Interviewer: The target is a bacterial GntR-type helix-turn-helix domain protein, and its mostly helical site mixes oily side chains with charged ones. How does a nanobody cover the first kind without stripping water from the second and leaving them unpaired?

The target sequence is: MKFKESKSIYLQIADRICDEILQGQYPEEERIPSVREYAGTVEVNANTVVRTYDYLQGLEIIYNKRGIGYFVSTGAKERIITLRKDTFLHEDLPEFFRQLKTLEISMDEIDKMYKKYLEQQ

The starting nanobody is: QVQLVESGGGLVRPGGSLRLSCAASGSTFGIPVMGWYRQAPGKQRELVARIFRDGLTRYADSVKGRFTISRDNAKNAVYLQMNSLKPEDTAVYYCNAIKVGRDGADYWGQGTQVTVSS

Predicted complex (target, then binder):
């Protein structure tokens, strides 16, 4: 039997930084905290933040100006949204559908529940 | 998890060409970025080229016009066509894939040697 493992810490920090970018805390083309500053803020080893920043650079969500620091890439917000939508549709939605099938819940029921949810917003 | 297998390295004369290939296997959904890095002895590993699922590419200045990256999204494979090779292109070339989602991580191949010499 396999147990679901928790997400690696550097990826959790990557998600947090993406949230902060989406919320406007770090506007596109503006500087984000240094590795040392961010490690102090989230109370993790600096190497974990290095790993996080390397990951985000590879996705071109952030970029480095040598000797100056790290910055939010142009188009980073749109890229984050696209990546999260793709992940949701591929990973979360199939599991949701599997549950609906197992529990014999119809899409008509789901549609009604979603419309009710929207009315309560 | 993702495994990356490189091929296509070798010995070639200056001015020659090589084509590197890398295939991802395993849990391969959610790989927005694939690419190639290289590391020469005594030097830091450097980006050579990367390509996004939508076809957007980035190249190191030192290889622009000589190297072309491409990917086959259906096969989860990335290719590097290296033309007009120079001795300074000699390095170990590493395939890289960046996966997002539940099994998100940077994934790296073992590397393939490219040697450009007379």
């Amino acid at each position: 039997m396999k147990f679901k493992e928790s997400k690696s810490i550097y990826l959790q920090i990557a998600d947090r930084i993406c949230d902060e970018i989406l919320q406007g805390q770090y506007p596109e083309e503006e500087r984000i905290p240094s590795v040392r500053e961010y490690a102090g803020t989230v109370e993790v080893n600096a190497n974990t933040v290095v790993r996080t920043y390397d990951y985000l650079q590879g996705l071109e969500i952030i970029y480095n100006k040598r000797g100056i620091g790290y910055f939010v890439s142009t188009g980073a917000k749109e890229r984050i949204i696209t990546l999260r939508k793709d992940t949701f549709l591929h990973e979360d939605l199939p599991e949701f559908f599997r549950q609906l099938k197992t529990l014999e819940i119809s899409m008509d029921e789901i549609d009604k529940m979603y419309k009710k949810y929207l009315e309560q917003q | 998890q993702v495994q990356l297998v490189e091929s296509g390295g070798g010995l070639v004369r200056p001015g020659g060409s090589l084509r590197l290939s890398c295939a991802a296997s395993g849990s391969t959904f959610g790989i927005p970025v694939m690419g190639w890095y290289r590391q020469a002895p005594g030097k830091q590993r450097e980006l050579v080229a990367r390509i996004f699922r939508d076809g957007l590419t980035r190249y190191a200045d030192s290889v622009k016009g000589r190297f072309t990256i491409s990917r086959d999204n259906a096969k989860n494979a990335v290719y590097l066509q290296m033309n007009s090779l120079k001795p300074e292109d000699t390095a170990v070339y590493y395939c890289n894939a960046i996966k997002v989602g539940r099994d998100g991580a940077d994934y790296w191949g073992q590397g393939t040697q490219v040697t450009v010499s007379s």

Designer: We can follow that through mutations to the binder, comparing each candidate with the running best, initially the starting design. Every structure and every effect on binding here is a computer prediction, not a measurement. Numbering runs sequentially along each chain, without an antibody scheme.

Interviewer: Take I98A with G101L, both in CDR3. Ile98 rests on target Tyr55, Gly58 and Leu59, while Gly101 grazes target Lys7, Thr87 and Glu91. Does predicted binding go down?

Designer: Yes, sharply, and no reliable pose emerges. Alanine may leave a gap over the oily patch, or leucine may crowd the loop; the pair cannot tell us which.

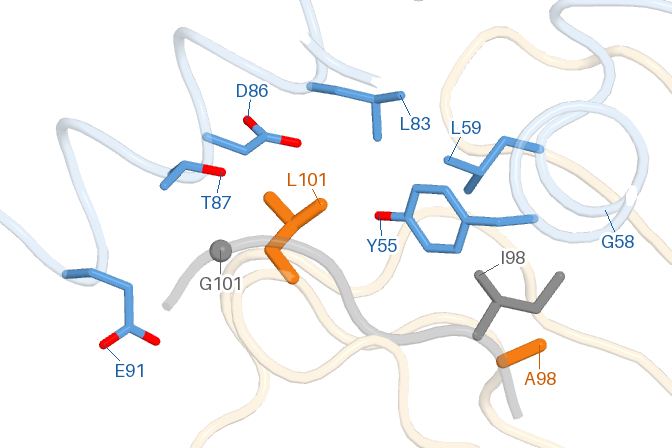
I98A and G101L near target Tyr55, Leu59 and Glu91, with old side chains gray, new ones orange and target residues blue. Only one of the repeated predictions is pictured each time, with dashes for its possible hydrogen bonds; some don't hold up in repeat predictions, and the text doesn't count them.

Interviewer: Arg58 in CDR2 forms a salt bridge with target Glu60, and Gly104 brushes target Leu11. Would R58D with G104S make the binder worse or better?

Designer: Much worse, by prediction, with no dependable placement. Aspartate would offer a negative charge to a negative partner, though serine may also restrict the loop.

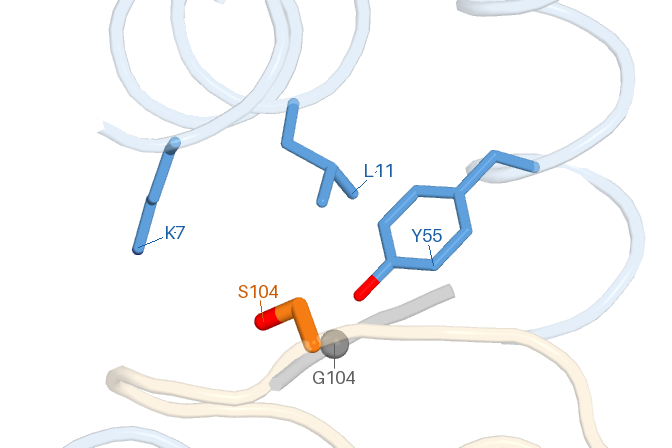
G104S with target Lys7, Leu11 and Tyr55.

Interviewer: Estimate the effect of R50F with F52L. Arg50 lies against target Gly58 and pairs with Glu60; Phe52 covers target Leu59, Glu60 and Arg79.

Designer: They likely impair binding. The binder shifts, leaving Phe50 on target Gly58 and Leu52 on Leu59. Its Asp54 gains a salt bridge to target Arg79, but positions 50, 52 and 58 all stop packing against target Glu60, which plausibly costs more.

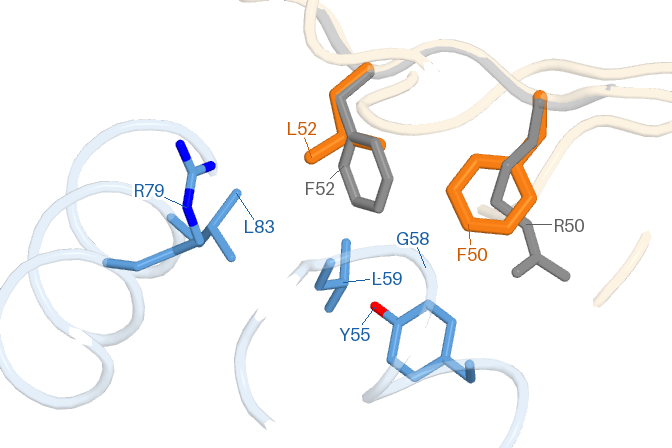
R50F and F52L near target Gly58, Leu59 and Arg79, with the old binder laid onto the new pose.

Interviewer: How does I98T with G104L look, replacing the isoleucine on the target's Tyr55 patch and the glycine beside its Leu11?

Designer: Very poor: predicted binding collapses and the pose is uncertain. Threonine branches like isoleucine but is smaller and polar, which may suit an oily surface badly. Leucine's bulk could contribute too.

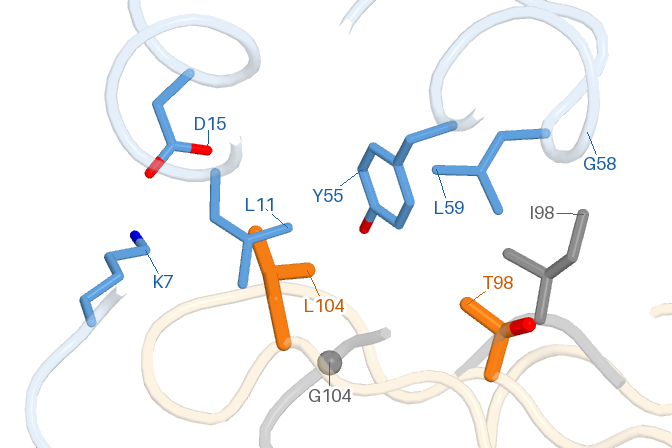
I98T and G104L near target Leu11, Tyr55 and Leu59.

Interviewer: With I98V and G104R at those same contacts, is binding expected to fall?

Designer: Yes. Val98 keeps all three of isoleucine's partners, and Arg104 meets target Leu11 and forms a salt bridge with Asp15. However, binder Arg102 stops packing against target Glu91. The added bridge may not repay a looser fit or a disturbed loop.

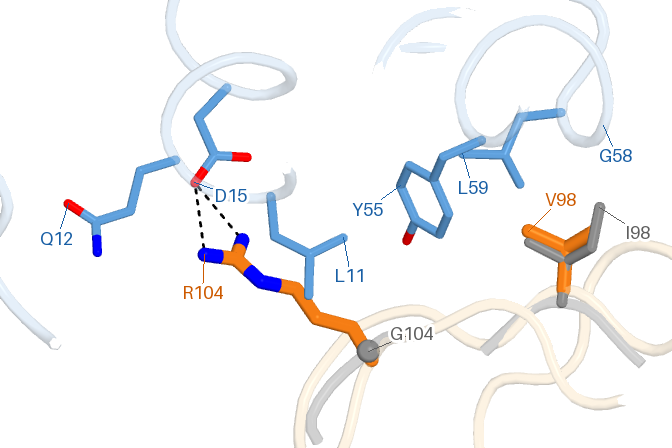
I98V and G104R near target Leu11, Asp15 and Tyr55.

Interviewer: Pro32 in CDR1 sits on target Leu59 and Leu83, and Ile98 shares that Leu59. Would P32N with I98S help or hurt?

Designer: They are predicted to hurt badly, leaving no trustworthy pose. Both put polar groups where hydrocarbon meets hydrocarbon, probably weakening the cover over target Leu59.

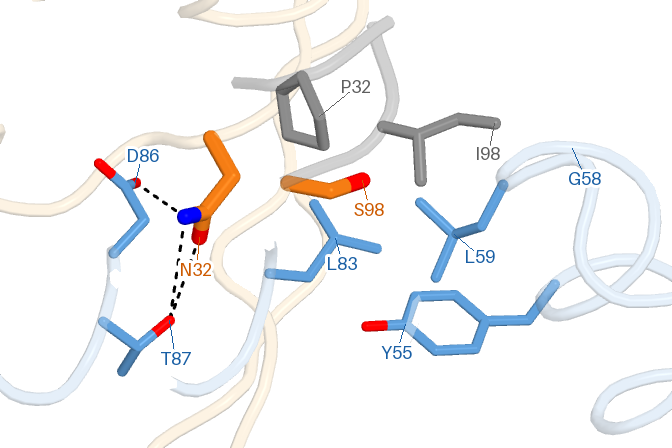
P32N and I98S near target Tyr55, Leu59 and Leu83.

Interviewer: What is your estimate for P32S with D106Q? Pro32 has those two leucines, and Asp106 skims target Tyr10, Arg51 and Tyr55.

Designer: Binding likely holds level, so the running best stays. Ser32 only grazes the leucines, and Gln106 lightly meets target Tyr10, Asp54 and Tyr55. Proline appears dispensable, which casts more suspicion on I98S in the previous candidate.

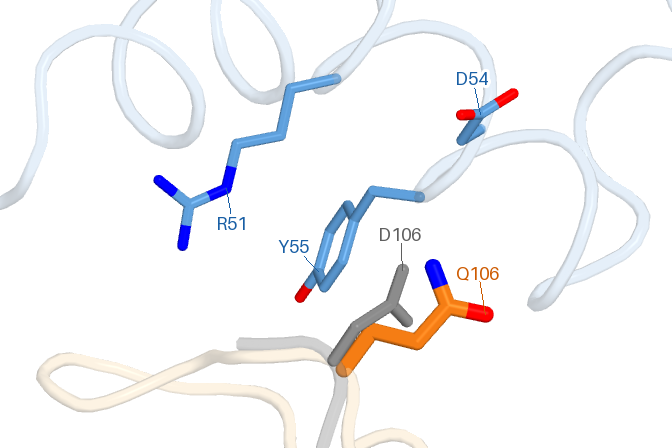
D106Q with target Arg51, Asp54 and Tyr55.

Interviewer: How about I98L with G101Q, changing the residue over target Tyr55, Gly58 and Leu59 and the glycine near target Glu91?

Designer: Predicted binding deteriorates greatly, with no convincing pose. Leucine matches isoleucine in size and oiliness, so either the branching matters or position 101 tolerates a side chain poorly.

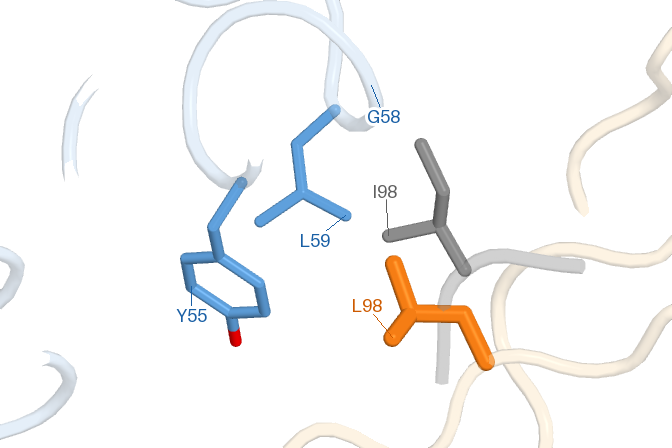
I98L with target Tyr55, Gly58 and Leu59.

Interviewer: Next is P32E with L56F. Pro32 contacts target Leu59 and Leu83, while Leu56 just reaches target Arg79. Does modelled binding drop?

Designer: No, it rises, and this becomes the running best. Glu32 lies against target Leu83, Phe56 settles on target Glu60, and Asp106 gains a hydrogen bond to target Tyr10, although Val33 loses target Leu59. Glutamate has a hydrocarbon stem, which may let it both pack on a leucine and support a ring. Neither mutation can claim the gain alone.

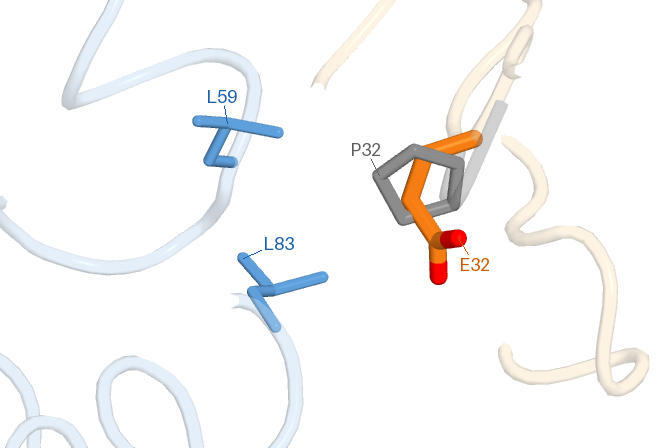
P32E with target Leu59 and Leu83.

Interviewer: Asp106 now bonds to target Tyr10 and pairs with Arg51, and Ile98 still covers its patch. Would I98F with D106M be better or worse?

Designer: Worse, in the prediction. Phe98 keeps target Tyr55 and Gly58 but loses Leu59. Met106 rests on target Arg51, Asp54 and Tyr55 without aspartate's polar bonds. A flat ring may fit this patch less well than isoleucine does.

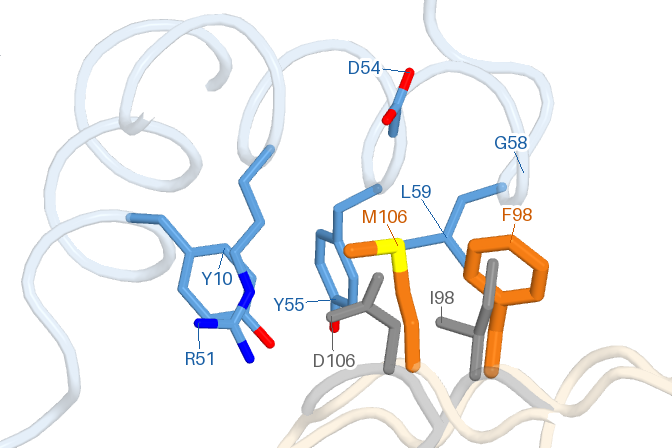
I98F and D106M near target Tyr10, Arg51, Tyr55 and Leu59.

Interviewer: Estimate V100L with D106N. Val100 touches target Leu59, and Asp106 has its bonds to target Tyr10 and Arg51.

Designer: They likely maintain binding and are not kept. Leu100 reaches target Leu83 as well as Leu59. Asn106 gives up both bonds, while the backbone of Gly104 picks up target Tyr10. Gains and losses may cancel.

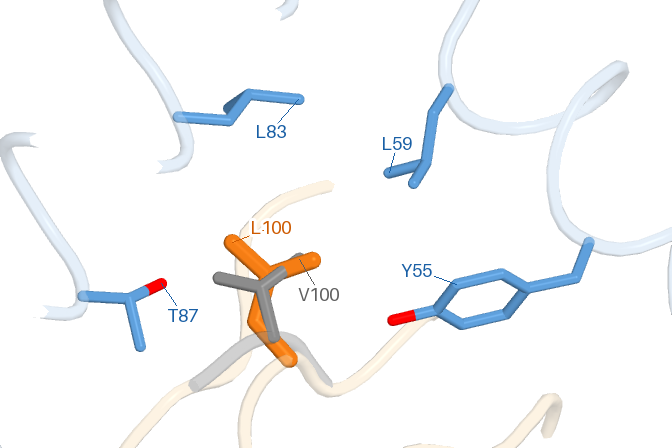
V100L with target Tyr55, Leu59, Leu83 and Thr87.

Interviewer: How does A105G with D106T look? Ala105 brushes target Tyr10, Leu11 and Tyr55, next to that same bonded aspartate.

Designer: Promising: predicted binding improves, giving a new running best. Gly105 keeps the light contacts, and Thr106 makes a backbone hydrogen bond with target Tyr10. Glu32 and Val33 now both reach target Leu59, though Phe56 leaves target Glu60 and the salt bridges to target Arg51 and Asp92 disappear. A more pliable loop may let the oily center seat better.

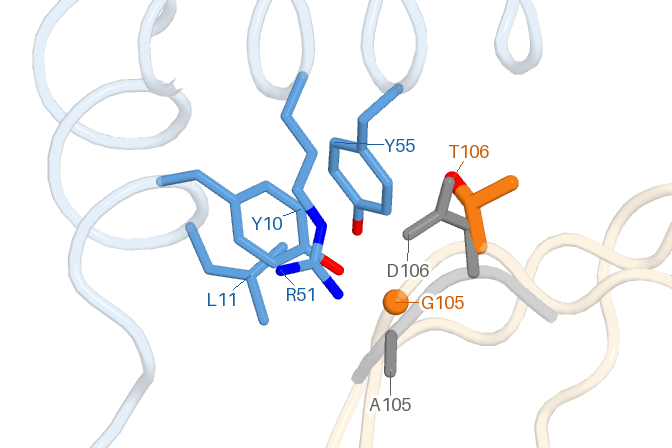
A105G and D106T near target Tyr10, Leu11, Arg51 and Tyr55.

Interviewer: Val33 and Val100 both press on target Leu59. With V33F and V100I, does computed binding decline?

Designer: Yes, steeply, and no credible pose remains. Two enlargements around one leucine probably overfill the space. The earlier candidate with Leu100 holds level, so the ring at 33 is the stronger suspect, though unproven.

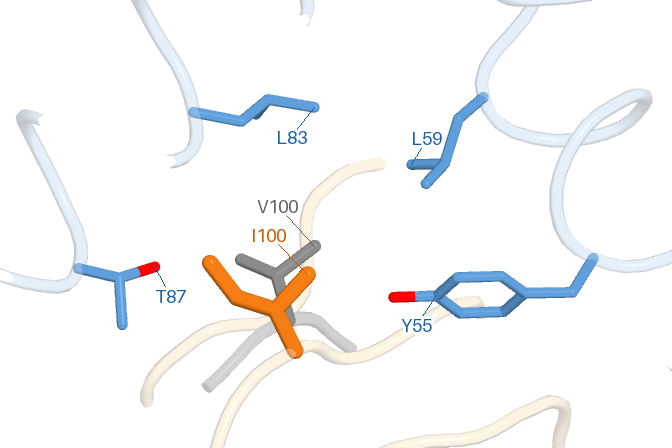
V100I near target Leu59 and Leu83, with the variant laid onto the earlier design's pose.

Interviewer: At the outset Phe29 leans on target His90, and Phe52 spans target Leu59, Glu60 and Arg79. Would F29G with F52L strengthen or weaken binding?

Designer: Strengthen it, by prediction, and both carry into the running best. Gly29 has no lasting target contact, Leu52 rests on target Glu60, and Phe56 returns there. The smaller leucine may make room for that ring. F52L also appears in the weaker candidate with R50F, so its value may depend on its neighbors, or the gain may come from F29G.

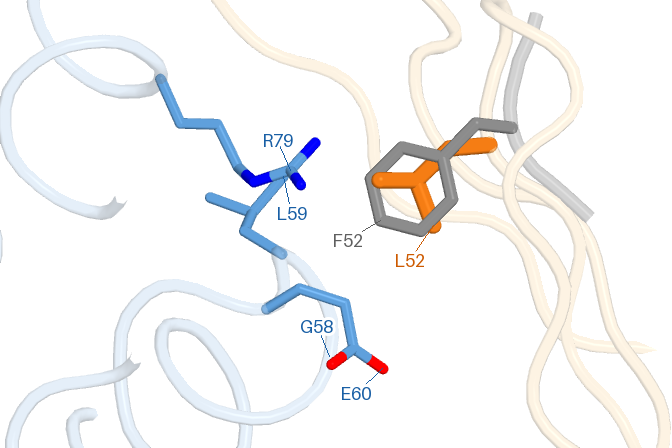
F52L with target Gly58, Leu59, Glu60 and Arg79.

Interviewer: Estimate G104Y with G105E. Both glycines skim target Leu11, and Gly105 also target Tyr10 and Tyr55.

Designer: They likely impair binding severely. Tyr104 lands on target Tyr55 and Leu59, while Glu105 finds no stable partner. The binder moves, pulling Glu32 off target Leu59 and undoing Arg50's packing on target Gly58 and Glu60. The tyrosine seems to win its contacts by displacing the established interface.

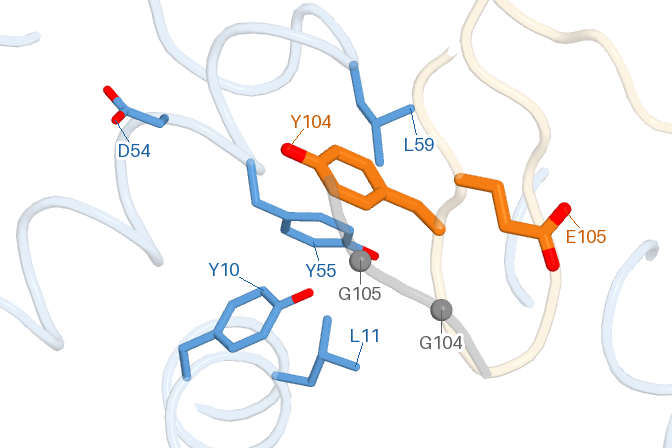
G104Y and G105E near target Tyr10, Leu11, Tyr55 and Leu59.

Interviewer: How does R58N with G101D look? Arg58 pairs with target Glu60, and Gly101 sits lightly by target Thr87 and Glu91.

Designer: Poor, with predicted binding reduced. Asn58 still touches target Glu60, but a hydrogen bond replaces the salt bridge. Asp101 brings its negative charge against target Glu91. Both changes look electrostatically costly, even though Arg102 regains its bridge to target Asp92.

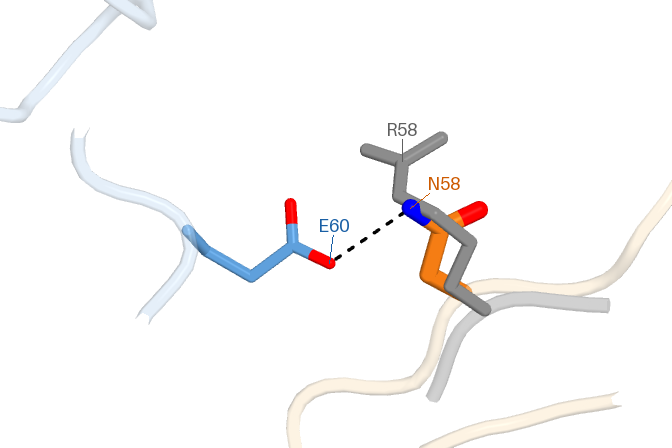
R58N with target Glu60.

Interviewer: Glu32 lies across target Leu59 and Leu83, and Leu52 on target Glu60. Do E32L and L52Y lower predicted binding?

Designer: Yes, by a lot, and the pose becomes unreliable. Tyrosine might crowd binder Phe56, but phenylalanine fits at 52 earlier, and leucine at 32 looks reasonable beside two target leucines. The contacts do not settle this one.

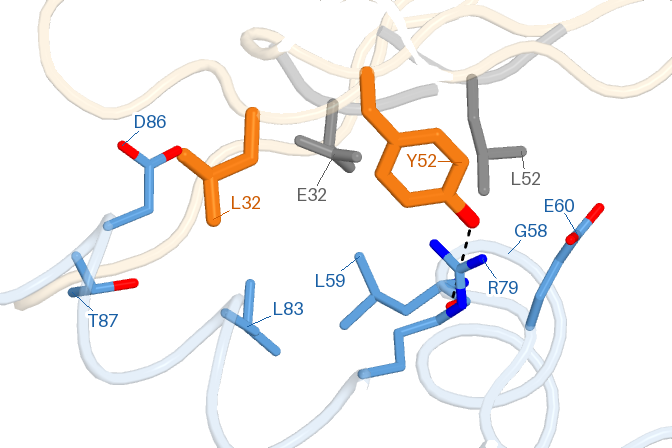
E32L and L52Y near target Leu59, Glu60, Arg79 and Leu83.

Interviewer: Phe56 rests on target Glu60, and Gly105 grazes target Tyr10, Leu11 and Tyr55. Would F56Y with G105V be worse or better?

Designer: Worse, as modelled. Tyr56 keeps the same partner, while Val105 retains only a slight touch on target Tyr10. Gly104 gains a backbone hydrogen bond to that tyrosine, yet the branched valine may hold the loop away from target Leu11 and Tyr55.

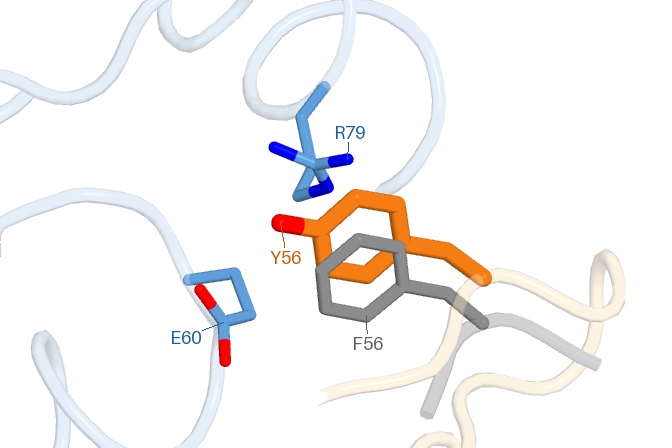
F56Y with target Glu60 and Arg79.

Interviewer: And your estimate for F56Y with G105I, replacing the same ring on target Glu60 and the same glycine by target Tyr10?

Designer: It likely impairs binding greatly. Tyr56 and Ile105 make the same contacts as in the valine candidate. The two differ only at 105, so the further loss belongs to isoleucine, suggesting that bulk there is costly.

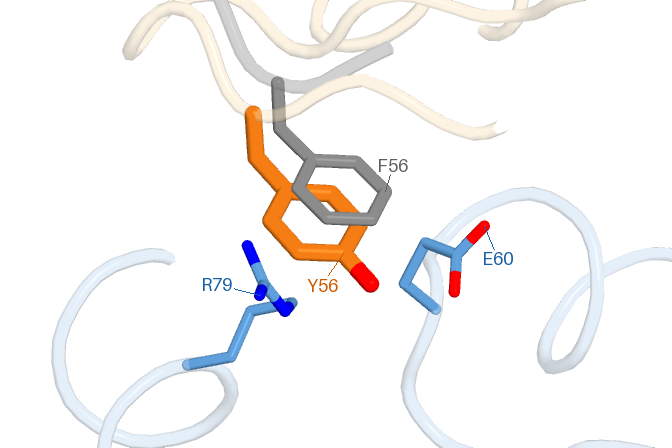
F56Y beside target Glu60 and Arg79.

Interviewer: Which design comes out best overall?

Designer: The one carrying F29G, P32E, F52L, L56F, A105G and D106T. It has a confidently modelled interface and is predicted to bind far better than the start.

Its sequence is: QVQLVESGGGLVRPGGSLRLSCAASGSTGGIEVMGWYRQAPGKQRELVARILRDGFTRYADSVKGRFTISRDNAKNAVYLQMNSLKPEDTAVYYCNAIKVGRDGGTYWGQGTQVTVSS

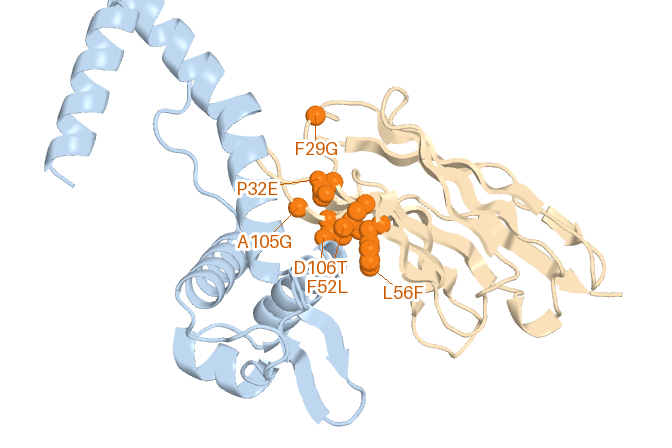
The whole final complex, with the target pale blue, the binder pale orange and side chains that differ from the start as orange spheres.

Interviewer: So what does this target want from a binder?

Designer: The predictions favor a closely fitted cover over target Tyr55, Gly58, Leu59 and Leu83. Binder Ile98 spans the first three, Val33 and Val100 add compact hydrocarbon against Leu59, and Glu32 lies across both leucines. Every candidate replacing Ile98 fares worse, although each carries a second mutation.

Beside that patch, they favor surrounding target Glu60 with positive charge from Arg50 and Arg58 and nonpolar packing from Leu52 and Phe56. Binder Asp54 pairs with target Arg79, and Arg102 makes a backbone hydrogen bond with target Glu91.

They also favor glycine at binder positions 101, 104 and 105, with threonine alongside at 106. The things to avoid are bulk at those glycines, overfilling the space around target Leu59, and placing acids against target Glu60 or Glu91. Here an extra contact seems worthwhile only if the central fit survives it.